# Mutating a minibinder against a ParB/Sulfiredoxin domain-containing protein

The target was a ParB/Sulfiredoxin domain-containing protein from a Gammaproteobacteria bacterium.

Target sequence: MSSKLKLDAKFEPCPPEAGDELFPNGIFEFNISRLVAFIHTHPERFPLELLELTDIPNYGDAALDEAAIGSADSSRPILLAEIAPGRYNVIDGHHRIAKARREGISTLTCHRLRCPEHVPFLTSATAYEKYVEYWNTKVDAAGPDSGVAPRLAR

Starting binder: RVRLKASESLAAKLRDYAEIAQEEYGRGFPVQFRNPNGEEFDVEIRLVDGDLELESDDDDADVDALDDDFEIDFAPDPRRR

Here is the predicted structure of the unmutated complex.
């Protein structure tokens, strides 16, 4: 059962630093480098899980770099983030998934980030505010009686 | 490739998102719509000369207009590096 987010007026976005890897999901951008570092310092919170590749959408390879597919490091776990209640998207590992599929591999390892574990790694305060609204709208849509959506904090 | 229309209320919401994407990334963004029957299709959303444009590559989509009955899921953006 997913809970609504409360807008944190003191939210500090996770801005990119030189060399950071970033990933956009829709209008939301995540700092992957900082997220991976956080997972590594909290291993008990983020155990490795098995990911069946048939459980994730085939995003296709057209936008992917062929050389990066060939050199992808299968030992690096995939990152899944709960973008909407119960709906996980791949936010890191698209090249590794493509490589695994070409090689006939059916499972990889992953870390699963349940909301709000991924939220601190958003790179924009404006996008954060829209994410809170988006998430809460999805929680209301999943519930039996939502009546009225909460007002957005500015 | 099929150009879609959105209801007035949905278009206002999508415009807010499109303005953020333009400001933050200088481009449009992908979403996935889900109709009440559970069918999903991908839409690219962008501002073109200040006008909201919604395009789908899926000719099999059984819609030419979107309304508040469609659910929006934000999709991974395939243009990342």
């Amino acid at each position: 059962m997913s809970s609504k987010l409360k807008l944190d007026a003191k939210f500090e976005p996770c801005p990119p630093e030189a060399g950071d890897e970033l990933f956009p999901n829709g209008i939301f951008e995540f700092n992957i480098s900082r997220l991976v570092a956080f997972i590594h310092t909290h291993p008990e919170r983020f155990p490795l899980e098995l990911l069946e590749l048939t459980d994730i959408p085939n995003y296709g390879d057209a936008a992917l770099d062929e050389a990066a597919i060939g050199s992808a490091d299968s030992s690096r776990p995939i990152l899944l983030a709960e973008i909407a209640p119960g709906r996980y998207n791949v936010i890191d590992g698209h090249h590794r998934i493509a490589k695994a599929r070409r090689e006939g591999i059916s499972t990889l390892t992953c870390h699963r980030l349940r909301c709000p574990e991924h939220v601190p790694f958003l790179t924009s305060a404006t996008a954060y505010e829209k994410y809170v609204e988006y998430w809460n709208t999805k929680v209301d849509a999943a519930g039996p009686d939502s009546g009225v959506a909460p007002r957005l904090a500015r | 490739r099929v150009r879609l229309k959105a209801s007035e209320s949905l278009a206002a919401k999508l415009r807010d998102y499109a303005e953020i994407a333009q400001e933050e990334y200088g481009r449009g963004f992908p979403v996935q719509f889900r109709n009440p029957n559970g069918e999903e299709f991908d839409v690219e959303i962008r501002l073109v000369d200040g006008d909201l444009e919604l395009e789908s590559d899926d000719d099999d989509a059984d819609v030419d207009a979107l309304d508040d009955d469609f659910e929006i899921d934000f999709a991974p953006d395939p243009r990342r590096r």

All structures and binding effects described here were computed, not measured.

## I20V

Shortening I20 to valine in the binder's first helix was predicted to boost binding. Isoleucine had packed against target I27, T126 and K130. Valine kept those contacts and added A127, while binder E24 settled against target S124. Losing one carbon probably let the helix sit more snugly here. This candidate became the best design so far.

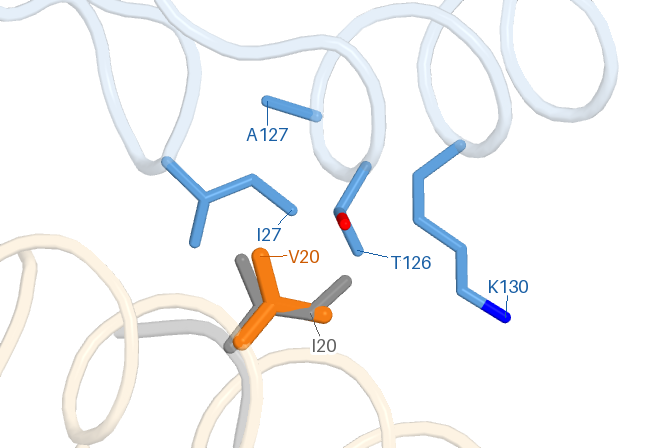
I20V beside target I27, T126, A127 and K130, with the old side chain in gray, the new one in orange and target residues in blue. Here and below, any dashes link polar atoms that lie close in one sampled model; the text follows the consensus of the predictions, so the two can differ.

## R80Y

With R80Y, in the loop at the binder's C-terminus, computed binding stayed about level. Arginine had only grazed target P24, whereas tyrosine rested against it. Aromatic rings often pair well with proline, but this contact brought no net gain, and binder E71 lost its salt bridge to target K138. R80 stayed.

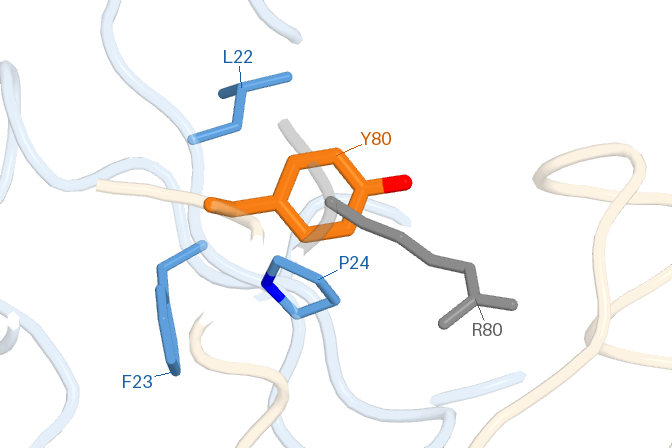
R80Y near target L22, F23 and P24, with the old binder laid onto the new pose.

## V20Q

The V20Q candidate was predicted to bind more weakly than the best design so far. Glutamine made hydrogen bonds to target K130 and the I27 backbone, but gave up valine's packing against I27 and A127. Binder E24 also eased off target S124. A long, flexible polar side chain seemed a poor trade for a compact one, even with the new hydrogen bonds, so valine remained.

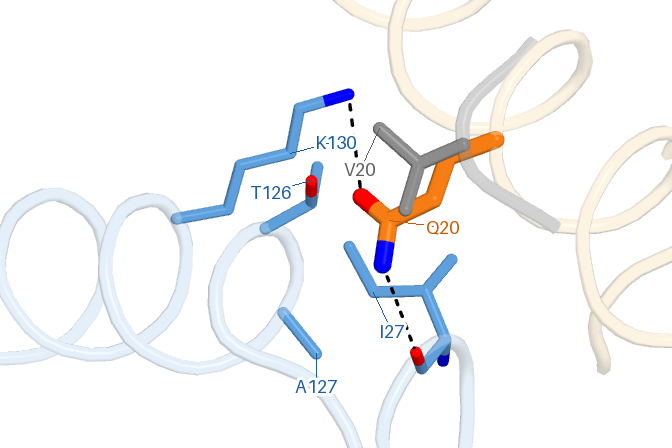
V20Q with target I27, T126, A127 and K130.

## F29I

Computed binding went down sharply with F29I, in the binder's first strand. Both side chains lay against target G26 and I27, so the immediate partners did not explain the drop. Farther away, salt bridges from binder E40 and E71 to target R87 and K138 disappeared. A flat ring may cover the exposed surface at a glycine better than a branched side chain does. F29 was retained.

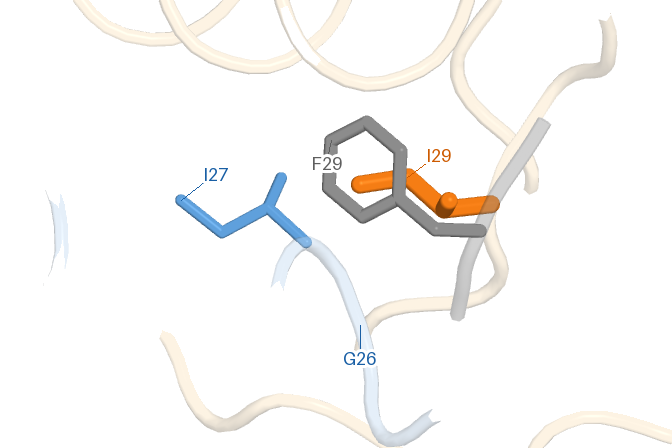
F29I next to target G26 and I27.

## A75I

A75I, just past the binder's fourth strand, was expected to help. Alanine and isoleucine made the same backbone hydrogen bond with target G26. The differences lay elsewhere: binder D42 and D73 formed salt bridges with R154 and R151 in the target's tail, and binder P76 touched R154, while the E40 and E71 salt bridges were lost.

Isoleucine favors an extended backbone and may have steadied this stretch, though the contacts did not establish a cause. The best design so far now carried I20V and A75I.

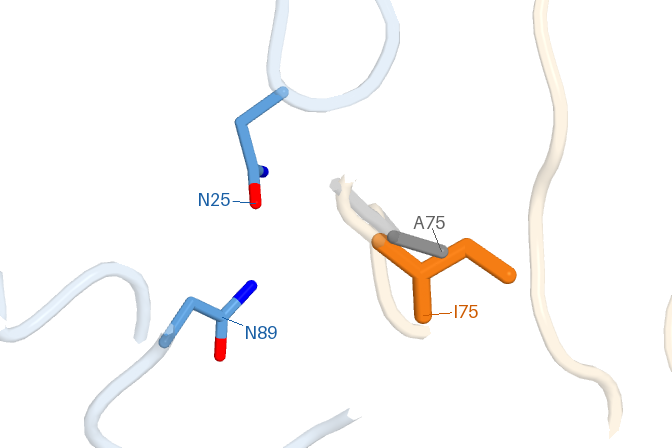
A75I near target N25 and N89.

## F29M

Putting methionine in place of F29 was predicted to diminish binding greatly. It still reached target I27 but no longer covered G26. The neighbors rearranged too: binder V20 and Y25 both lost their hold on I27, and Y25 moved against target F28 and S124.

Since isoleucine had also fared badly, hydrophobicity alone appeared insufficient here. The rigid phenyl ring probably helped organize the binder around I27, and it stayed.

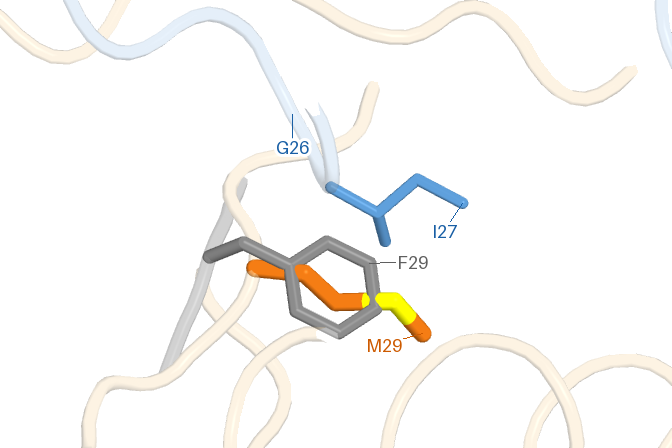
F29M beside target G26 and I27.

## D42R

Reversing the charge in the binder's second strand with D42R left computed binding essentially unchanged. Aspartate had paired with target R154, whereas arginine found no lasting partner. The contacts of binder D73 and P76 with the target's tail vanished as well. This suggested that the tail contributed little, and that those contacts had not been the main benefit of A75I. The mutation was not kept.

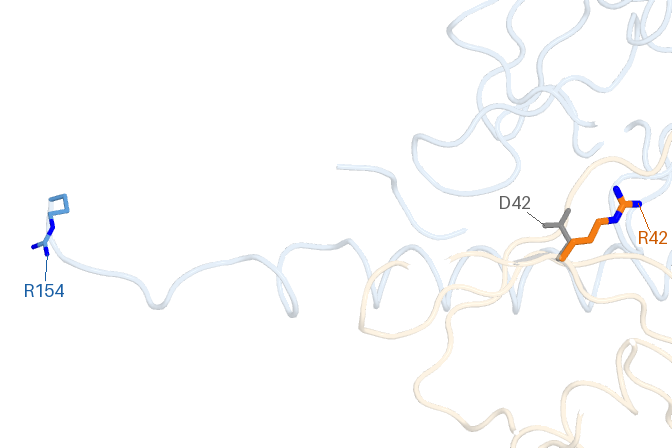
D42R and target R154.

## E24D

E24D, in the binder's first helix, was expected neither to help nor to hurt. Glutamate had hydrogen bonded to target S124 and packed against S124 and T126. The shorter aspartate kept the S124 interactions and traded T126 packing for a hydrogen bond. Either acid apparently suited these two hydroxyl-bearing residues, and the salt bridges to the target's tail again proved dispensable. E24 was left in place.

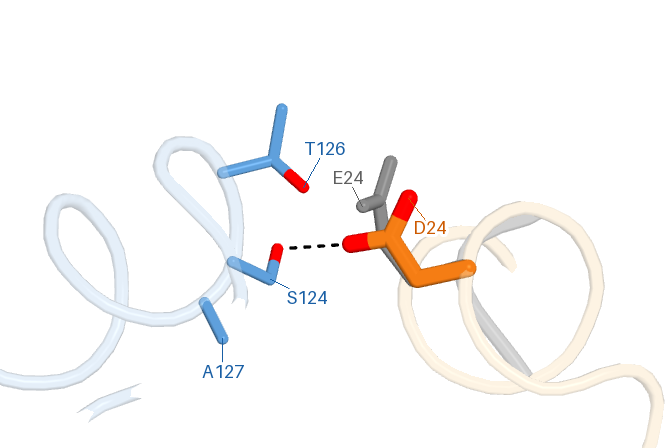
E24D with target S124, T126 and A127.

## Y17D

The candidate with Y17D was predicted to bind about as tightly as the best design so far. Tyrosine had leaned on target I27 from the first helix. Aspartate still touched I27 and added a salt bridge to target K130, but binder V20 lost contact with I27 and A127. The new charge pair and the poorer packing may have cancelled out. Tyrosine was retained.

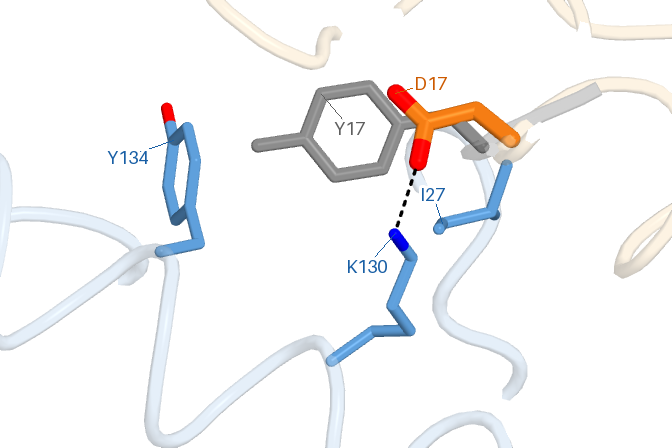
Y17D near target I27, K130 and Y134.

## F74N

F74N, in the binder's fourth strand, sent computed binding steeply down. Phenylalanine had nestled among target G26, I27, F28 and Y134 while its backbone hydrogen bonded to N25 and N89. Asparagine kept those bonds and added others to Y134 and the I27 backbone, but no longer packed on I27. Binder D73 also lost its packing against target R87.

The extra hydrogen bonds probably could not repay the cost of placing a small polar amide in a largely hydrophobic site. F74 stayed.

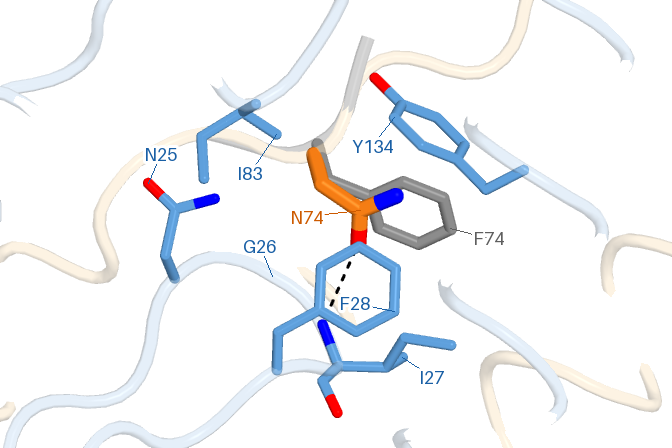
F74N among target N25, G26, I27, F28, I83 and Y134.

## V20T

Swapping V20 for threonine made little difference to computed binding. Threonine packed against target T126 and K130 but lacked valine's contacts with I27 and A127. Glutamine had lost the same contacts and done worse, so size and shape seemed to matter more than strict hydrophobicity: threonine has nearly the outline of valine. The best design so far kept V20.

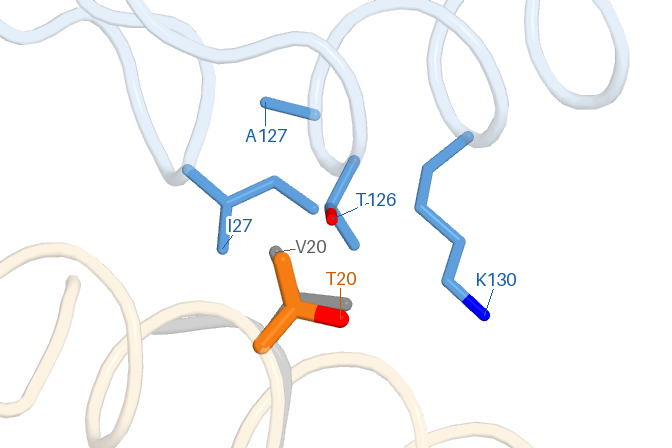
V20T beside target I27, T126, A127 and K130.

## F74I

F74I was predicted to leave binding roughly where it was. Isoleucine still packed against target G26, F28 and Y134, though not I27, and its backbone bonded to N25 and Y134 instead of N25 and N89.

Asparagine had also let go of I27, so that loss alone was unlikely to explain its much poorer result. This site appeared to need a sizable nonpolar group, aromatic or not. Phenylalanine remained.

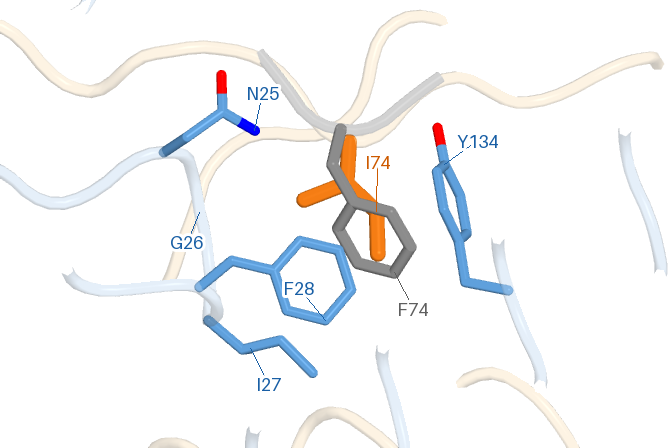
F74I with target N25, G26, I27, F28 and Y134.

## A21L

Enlarging A21 to leucine in the binder's first helix was expected to hurt. Alanine had scarcely reached target I27, while leucine packed against it. However, binder V20 lost target T126, and binder E24 lost both its hydrogen bond and its packing with S124. The added bulk probably nudged the helix away from those residues, costing more than the new contact was worth. Alanine was kept.

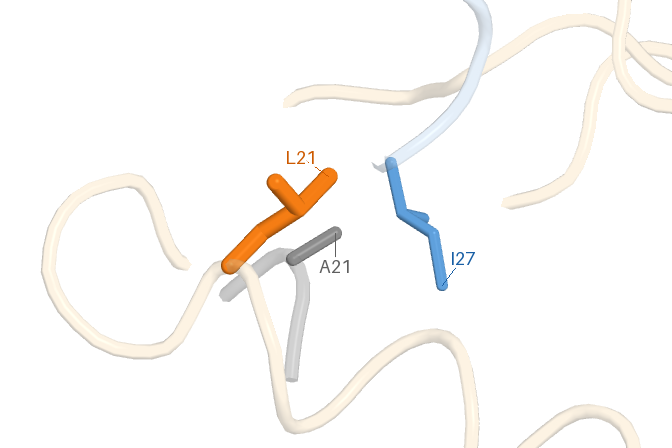
A21L next to target I27.

## F74E

The F74E candidate was predicted to bind far more weakly. Glutamate made none of phenylalanine's contacts with target G26, I27, F28 and Y134, and the backbone bonds to N25 and N89 were gone. The binder shifted on the target, leaving E74 just brushing K138. Burying a charge is costly, which likely explained the move and agreed with the asparagine result. The mutation was dropped.

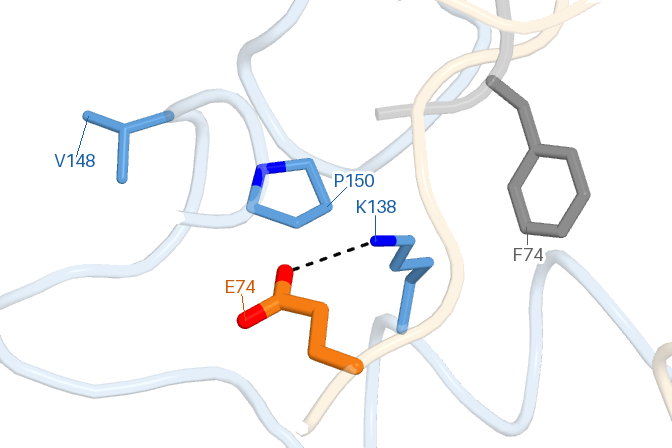
F74E with target K138, V148 and P150, the old binder being laid onto the new pose.

## I72F

Computed binding hardly moved with I72F, in the binder's fourth strand. Isoleucine had engaged the target through backbone hydrogen bonds to Y134 and K138. Phenylalanine kept the K138 bond, lost the other and added no packing. With the main chain apparently doing the work, a larger side chain had little to offer, and I72 stayed.

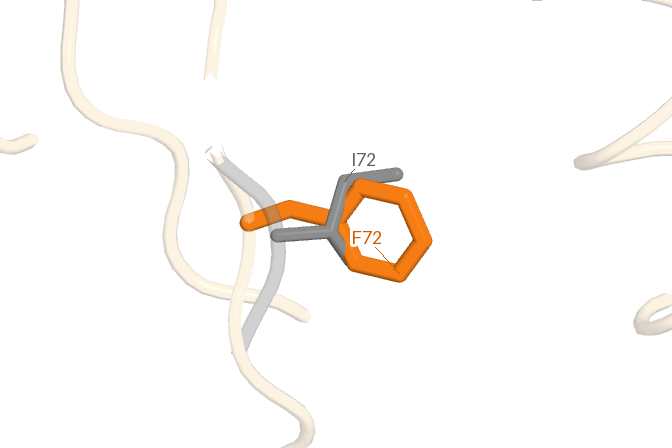
I72F, with no target residue close enough to be drawn.

## P30L

P30L, in the binder's first strand, was predicted to boost binding. Proline and leucine both only skimmed target G26, so direct contact did not account for the gain. Elsewhere, binder Y25 picked up packing against target S124, and binder P76 against N25.

Replacing proline restores a backbone NH and frees the main chain, which may have let the strand settle beside the sensitive F29. This mutation joined I20V and A75I in the best design so far.

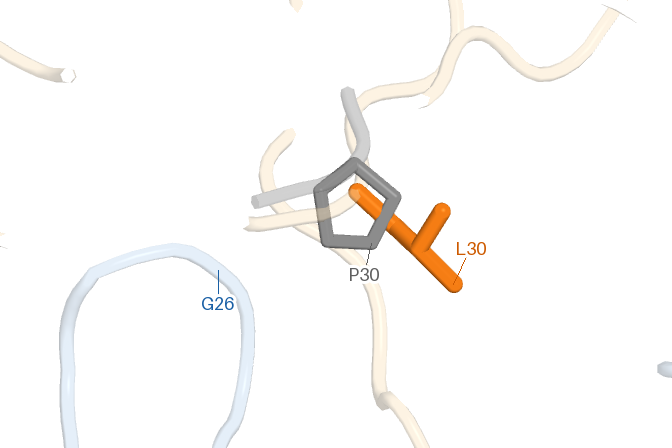
P30L near target G26.

## I75T

With I75T, computed binding went down. Threonine preserved the backbone hydrogen bond to target G26, but neighboring binder P76 lost its packing against target H94. Threonine is β-branched like isoleucine, so branching alone did not seem to be enough. As isoleucine had outperformed both alanine and threonine, its greater nonpolar bulk may have helped position this loop. I75 was retained.

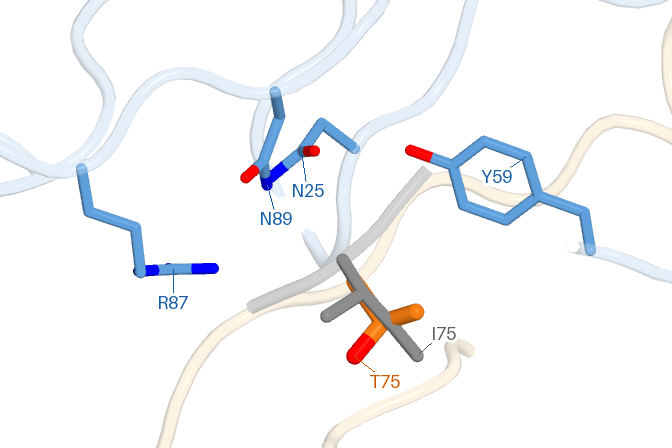
I75T near target N25, Y59, R87 and N89.

## The final design

The best design overall carried I20V, P30L and A75I. It was predicted to bind much more tightly than the starting binder, with a confidently modelled interface.

Final binder: RVRLKASESLAAKLRDYAEVAQEEYGRGFLVQFRNPNGEEFDVEIRLVDGDLELESDDDDADVDALDDDFEIDFIPDPRRR

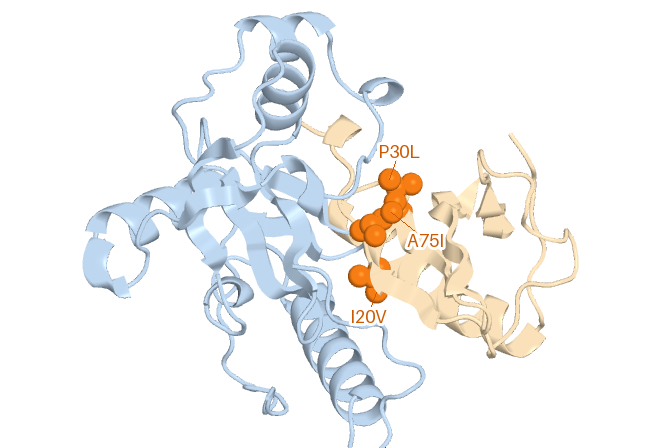
The whole final complex, with the target in pale blue, the binder in pale orange and the side chains that differ from the start as orange spheres.

## What this target wants from a binder

The predictions favored a binder that gripped the target's P24 to F28 stretch with both packing and backbone hydrogen bonds. The most sensitive binder positions tested were 29 and 74. Position 29 did best with phenylalanine over target G26 and I27, and neither isoleucine nor methionine could stand in. Position 74 needed a large nonpolar residue, phenylalanine or isoleucine, against target G26, F28 and Y134. Binder residues 72, 74, 75 and 77 supplied main-chain hydrogen bonds, with D73 pairing with target R87 and K138.

Along the binder's helix, the models preferred a compact residue at 20, valine or threonine, against target T126 and K130. They favored alanine over leucine at 21 and accepted either acid at 24, facing target S124. Leucine at 30 and isoleucine at 75 were expected to help, probably by shaping the binder rather than through direct contact.

The predictions argued against polar or charged residues at 74, losing the ring at 29, and extra bulk at 20 or 21. They gave little reason to chase salt bridges to the target's tail, or to trade well-fitted packing for more hydrogen bonds.